User: The target is the Ribbon-helix-helix protein CopG domain-containing protein from Nostocales.

Target sequence: MTKVQRLAHKMLQCQEESVRFSVTLLPTDHSRLEKLAQLMGYTKSAFCSELIAAALDDMEEVIDTPDSHIDKFLPSAEEYAEAFTAIEASLTPGHRAMLVAHYHFPNRTTTTDELAKAASYDHYGAVNLQYARLGYLLAKYLNCVLPTHADGSPFPTAILVEWSFEDVWYCTLHPQVAEALEIVGLVGWQR

Starting minibinder: SRTPEEQEALHDYGAFLFFRRKVEAGEPVSAEDLRAAVDLLELWGIKTEADRRFLERLRRELAAQ

Co-folded model of the target and the binder:
Amino acid sequence: MTKVQRLAHKMLQCQEESVRFSVTLLPTDHSRLEKLAQLMGYTKSAFCSELIAAALDDMEEVIDTPDSHIDKFLPSAEEYAEAFTAIEASLTPGHRAMLVAHYHFPNRTTTTDELAKAASYDHYGAVNLQYARLGYLLAKYLNCVLPTHADGSPFPTAILVEWSFEDVWYCTLHPQVAEALEIVGLVGWQR
Amino acid sequence: SRTPEEQEALHDYGAFLFFRRKVEAGEPVSAEDLRAAVDLLELWGIKTEADRRFLERLRRELAAQ
Repeated sequence: MTKVQRLAHKMLQCQEESVRFSVTLLPTDHSRLEKLAQLMGYTKSAFCSELIAAALDDMEEVIDTPDSHIDKFLPSAEEYAEAFTAIEASLTPGHRAMLVAHYHFPNRTTTTDELAKAASYDHYGAVNLQYARLGYLLAKYLNCVLPTHADGSPFPTAILVEWSFEDVWYCTLHPQVAEALEIVGLVGWQR
Repeated sequence: SRTPEEQEALHDYGAFLFFRRKVEAGEPVSAEDLRAAVDLLELWGIKTEADRRFLERLRRELAAQ
């Protein structure tokens, strides 16, 4: 490699300037980061850069295959039924009303406004809050990985429903969830 | 107008933030929603002193049920 080629490589590297920003870590995470960076022979900054790059690569892979990824990780109907039975003491009348009403909508698809009416909630925001809690309780019992948003944050309502957008947001009960409601007898029996 | 990704984020975390603002404003909330907020705060993590104070407030309001 000639001197001119080495200079051109250096100039190209200088044109790819890094971006800096600040993050706040829990004290325990900072300690973990410091110990691991030291063991690997990195500065904390260099180690963070490697971790972030790896995490971004993983996130981009998930985004590229979202449907097959979600389907592969959902519990079976029998697993959902076991979970519903196990968390029965935590199920509220509102949870039961939402699930029963949702099951009976055509294609098990509706809006949160319609579910709020069925459960006698004052606001559609209560539907989202309560389905999120229910999804969390199910995943906690099953010790399964929660579905995630594109940014990797937990998306607990997605364990119960698939979201779709037309003119408004619709939610569809997963087939496994709908079957679980039949197995446990929540659908079609007296409350 | 929001992108589909932004609107997707409002399904659960946005609902939690809306609920948190109601509690912090002193608006009446149900015990059912208070229990949900405790569980979801545990899920998404307690990251700040404000989060710890909010958890203490939720527990206090639940105990008053």

Model: All structures and binding outcomes here are computed predictions, not measurements.

User: Is it true that E8F with H11T would leave binding unaffected?

Model: No, predicted binding drops. Originally, both binder residues rest against target F155, and H11 also meets target W163 and W169. The variant has no reliable pose, and neither change can be blamed alone.

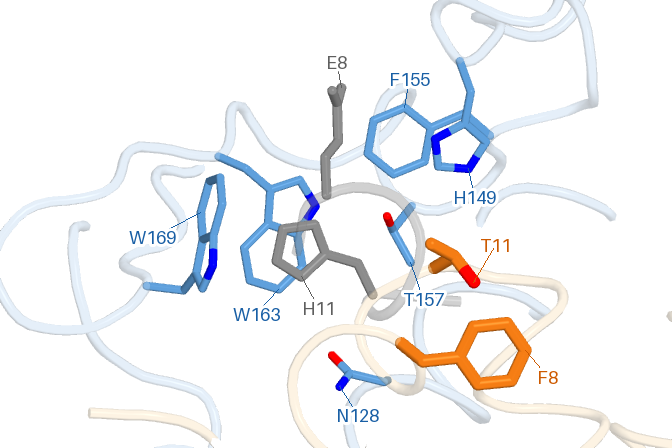
E8F and H11T on the earlier pose, with old side chains gray, new ones orange and target residues, including F155, W163 and W169, blue. In every panel, a dashed line is a polar contact in that particular model; the discussion ignores those that don't recur across predictions.

User: How does D12M affect recognition of the target?

Model: Predicted recognition suffers. Binder D12 hydrogen-bonds to target H149 and lies against F155 and P156. Methionine lacks its compact polar group, which may matter, but the variant cannot be placed confidently.

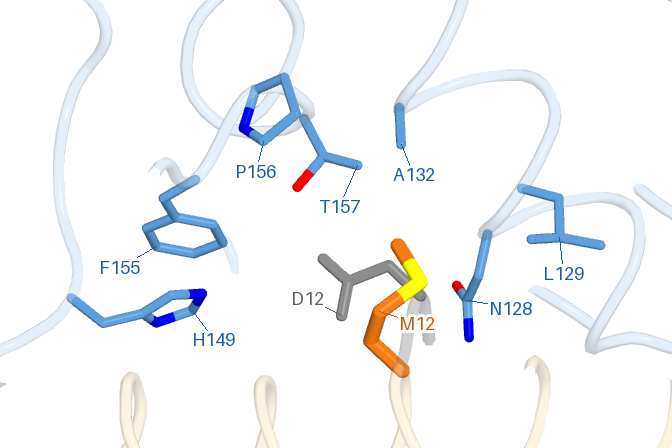
D12M near target H149, F155 and P156.

User: Can the W44Y variant out-bind the baseline?

Model: Yes, by a large predicted margin, so it becomes the baseline. Tryptophan touches target P154 and P156 and hydrogen-bonds to the P154 backbone; tyrosine keeps only the P154 packing. Meanwhile, binder E6 and L10 reach target Y124 and W169, and binder H11 trades its aromatic partners for a hydrogen bond to target S153. The smaller ring may let the binder settle differently.

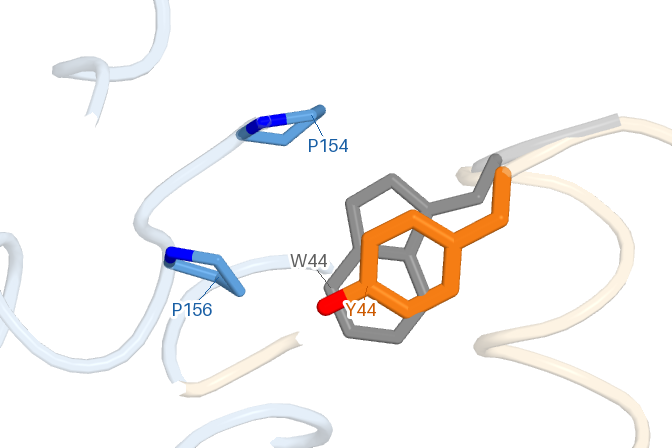
W44Y beside target P154 and P156, with the old binder overlaid on the new pose.

User: Is A9N an upgrade?

Model: No, it's a predicted downgrade. In the binder's first helix, A9 hydrogen-bonds through its backbone to target N128. Asparagine finds no lasting partner, the pose shifts, and hydrogen bonds to target S153 and H149 disappear. A small side chain seems to fit better.

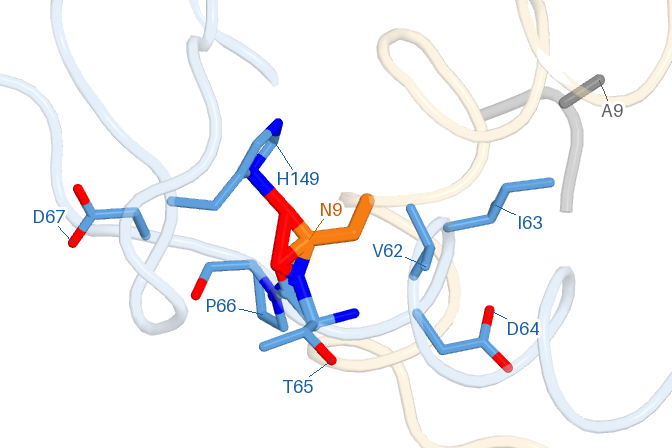
A9N near target I63, D64 and H149, with the old binder overlaid on the new pose.

User: Can I order R2I with R35W without worrying about losing binding?

Model: No, binding is predicted to drop. Binder loop position 2, previously unengaged, meets target Y124. R35W removes a positive charge near target R133 but only grazes that residue. The binder moves, and its E6 and L10 lose target Y124 and W169, perhaps outweighing the new contacts.

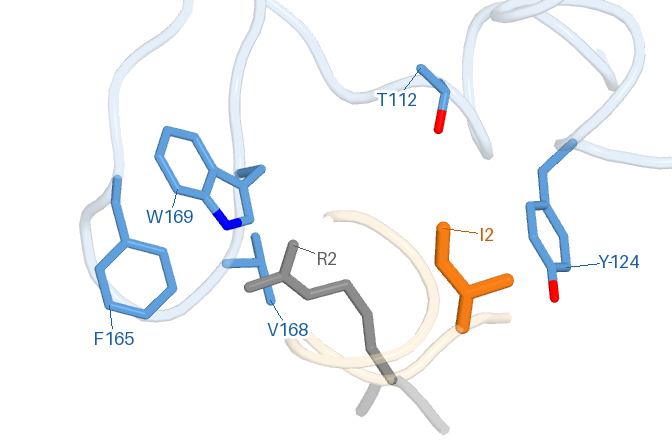
R2I near target Y124, F165 and W169.

User: True or false: Y13A would favor binding.

Model: False; predicted binding is far worse. Binder Y13 only brushes target S153, while alanine makes no stable contact, and binder D12 loses its backbone hydrogen bond to target H149. The ring may support the interface indirectly, since its own contact hardly explains the loss.

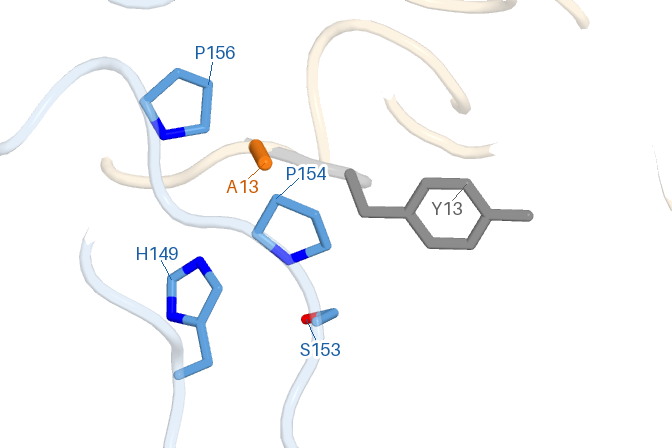
Y13A near target H149, S153 and P154.

User: Is it true that D33P would leave binding unaffected?

Model: No, predicted binding falls sharply. Binder D33 lies against target L129 and hydrogen-bonds to Q130; proline touches target A126 instead, and binder E32 rearranges its contacts. Proline cannot replace that hydrogen bond and may distort the second helix.

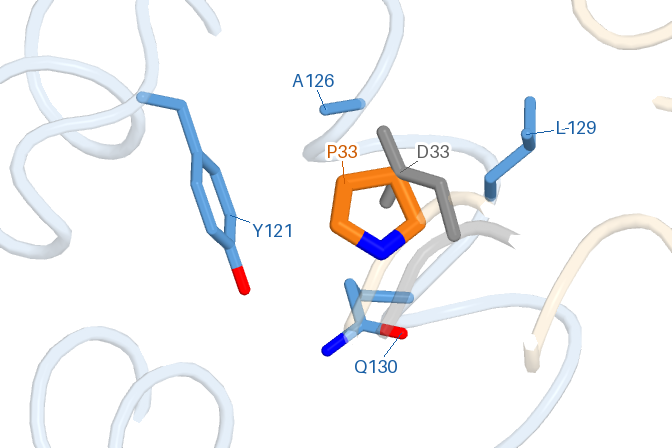
D33P near target A126, L129 and Q130.

User: What do E6I and Q7L together do to recognition?

Model: Predicted recognition looks essentially the same, so the baseline stays. Binder E6 rests on target Y124 and binder Q7 skims target W169. Neither replacement holds a contact, suggesting those interactions are dispensable or offset elsewhere.

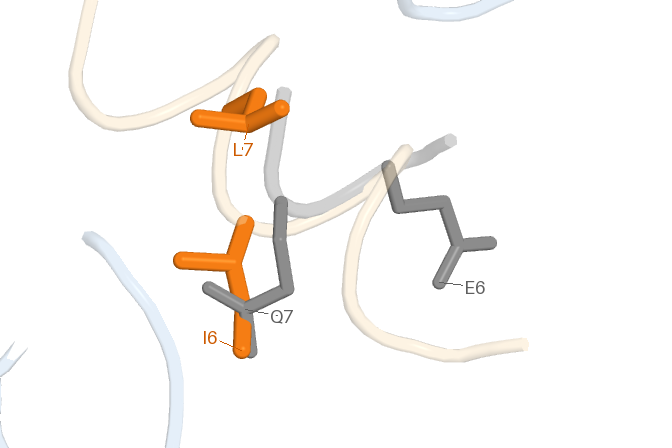
E6I and Q7L, with the old binder overlaid on the new pose.

User: Can the variant with D12W and E32T out-bind the baseline?

Model: No, it falls far short in the predictions, with no dependable pose. Binder D12 hydrogen-bonds to target H149 and T157, and binder E32 to target T92, Y121 and Q130. Bulky tryptophan or short threonine could disrupt these polar anchors, but their effects cannot be separated.

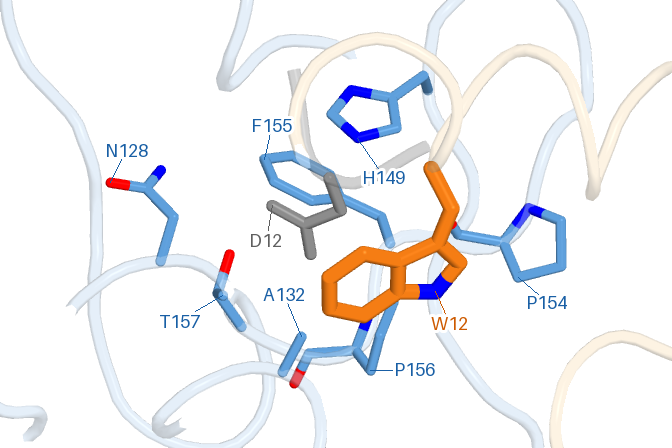
D12W on the earlier pose, near target H149, F155 and T157.

User: Is R2I alone an upgrade?

Model: No, it's a predicted downgrade. Neither arginine nor isoleucine holds the target here, yet the pose moves and contacts with target Y124, S153 and H149 are lost. The cause is unclear, but the earlier paired loss need not come from R35W.

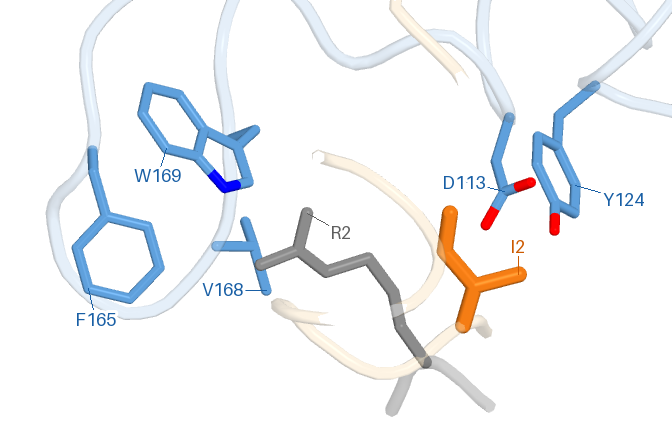
R2I near target D113, Y124 and F165.

User: Can I order E42I with R53A without risking binding?

Model: No, a large drop is expected. Binder E42 forms a salt bridge with target K140 and a hydrogen bond with Y136, whereas isoleucine merely grazes Y136. That loss is a plausible cause. Position 53, in the binder's third helix, has no persistent target contact either way, but could contribute through the fold.

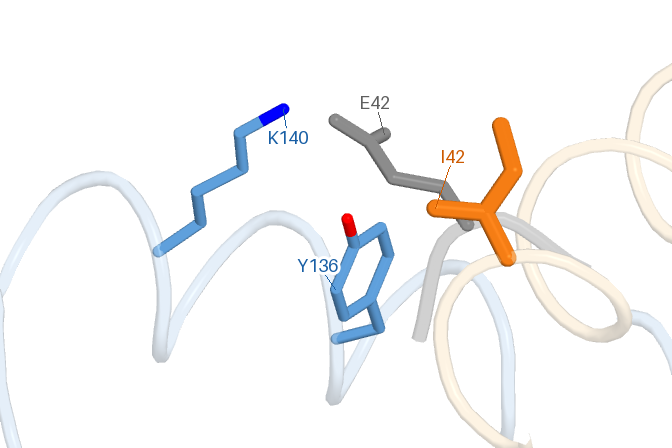
E42I beside target Y136 and K140.

User: True or false: E8Y would favor binding.

Model: False; predicted binding is about the same, and the change is not kept. Binder E8 has no regular partner in this baseline. Tyrosine reaches target M59, apparently to little benefit.

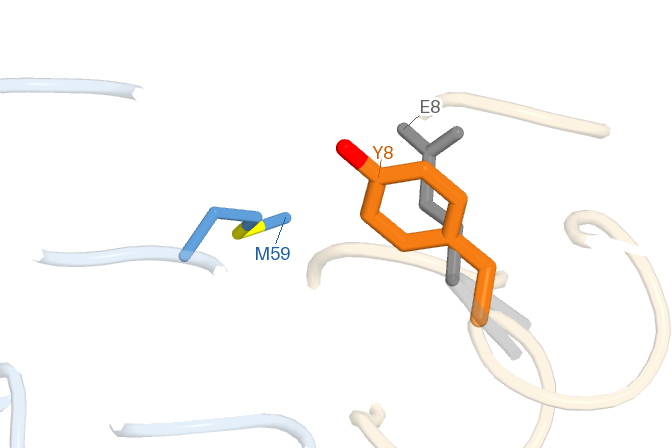
E8Y beside target M59.

User: Is it true that R35Y with L43Y would leave binding unaffected?

Model: No, predicted binding drops steeply. R35Y replaces the like charge near target R133 with a glancing contact. Binder Y43 keeps leucine's target partners, Y136, L146, P154 and P156, but binder E42 loses its packing and salt bridge. Crowding by the larger ring is possible, though neither change is isolated.

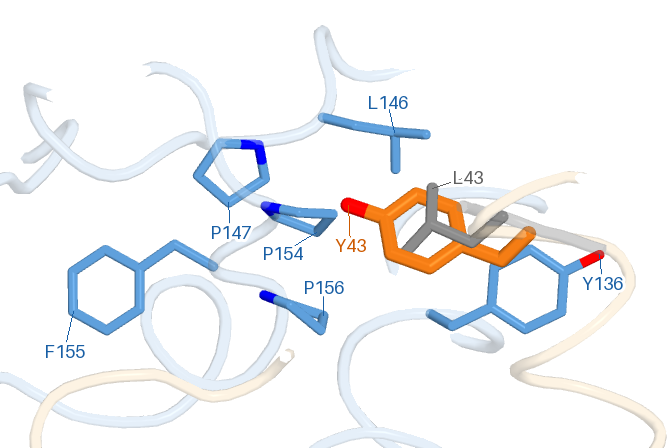
L43Y among target Y136, L146, P154 and P156.

User: How do L10M and F19Y together affect recognition?

Model: Predicted recognition improves, and both join the baseline. Binder Y19 keeps phenylalanine's contact with target L129, adds G125 and A126, and hydrogen-bonds to the A126 backbone. Binder M10 gives up leucine's contacts with target W163 and W169, while a shifted pose brings binder Q7 and E8 onto target W169 and F155. The new hydroxyl plausibly helps, but the credit belongs to the pair.

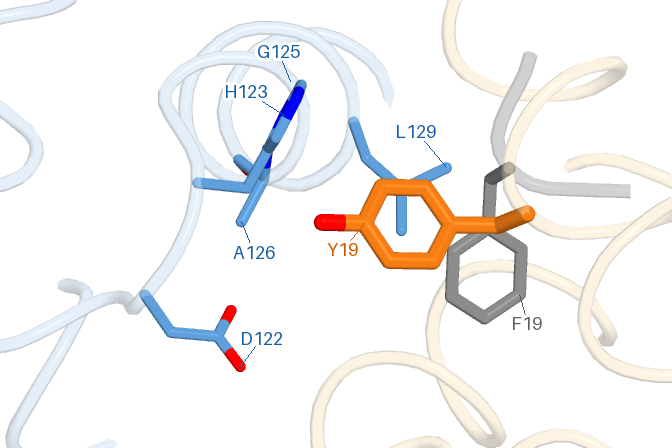
F19Y beside target G125, A126 and L129.

User: Can the variant with A15H and D33Y out-bind this baseline?

Model: No, it is predicted to fall short. Binder A15 touches target N128 and L129; histidine keeps only N128. Binder Y33 retains target L129 but loses aspartate's hydrogen bond to Q130. Either larger residue may fit this patch less well.

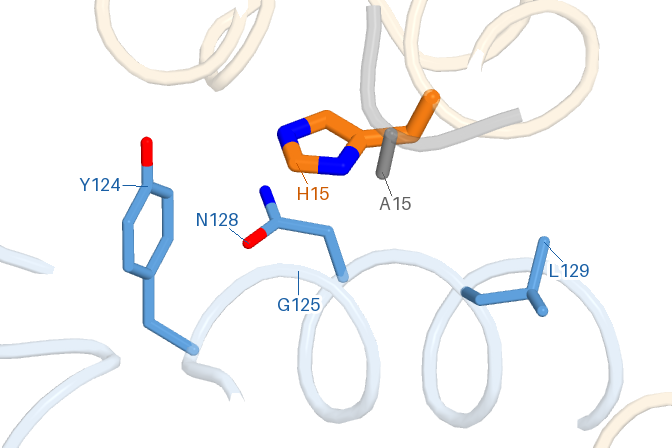
A15H near target N128 and L129.

User: Is E32S with L40A an upgrade?

Model: No, it's a large predicted downgrade, without a trustworthy pose. Binder E32 hydrogen-bonds to target T92, Y121 and Q130, while binder L40 covers target L129, A132 and R133. Shortening both probably sacrifices polar reach and hydrophobic packing, in unknown proportions.

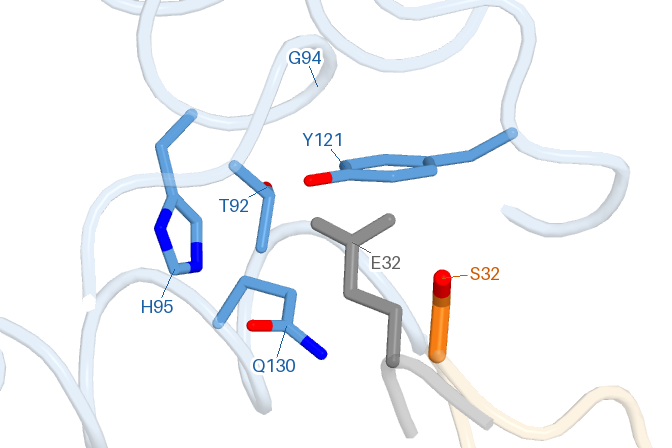
E32S on the earlier pose, near target T92, Y121 and Q130.

User: Which design ranks best overall?

Model: The one carrying L10M, F19Y and W44Y, predicted to bind far better than the start, with a confidently modelled interface.

Its sequence: SRTPEEQEAMHDYGAFLFYRRKVEAGEPVSAEDLRAAVDLLELYGIKTEADRRFLERLRRELAAQ

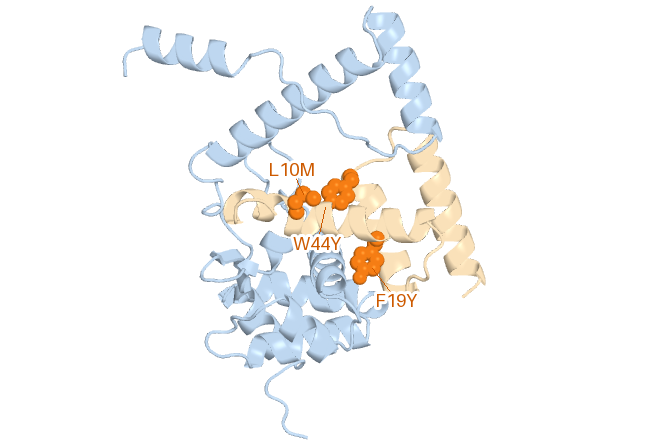
The final complex, with the target pale blue, the binder pale orange and side chains that differ from the start as orange spheres.

User: What does this target want from a binder?

Model: On the binder's first helix, the predictions favor aspartate at 12 beside target H149 and, alongside M10, tyrosine at 19 against target A126. Binder Q7, E8 and H11 cover the target's aromatic patch of F155, W163 and W169, though 7 and 8 tolerate some changes. Small A9 and aromatic Y13 on the binder appear worth keeping.

On the second helix, they favor acidic residues at 32, 33, 39 and 42, facing target Y121, Q130, R133 and K140 respectively, and leucines at 40 and 43 for packing. Of these, only 33 is changed alone, and 39 rests on contacts only. Tyrosine is preferred over tryptophan at 44, although it is not among the final design's steady contacts.

The predictions disfavor isoleucine at binder position 2, methionine at 12 and proline at 33. The paired variants also caution against shortening 32 and 40, enlarging 15 and 43, or removing the charge at 42.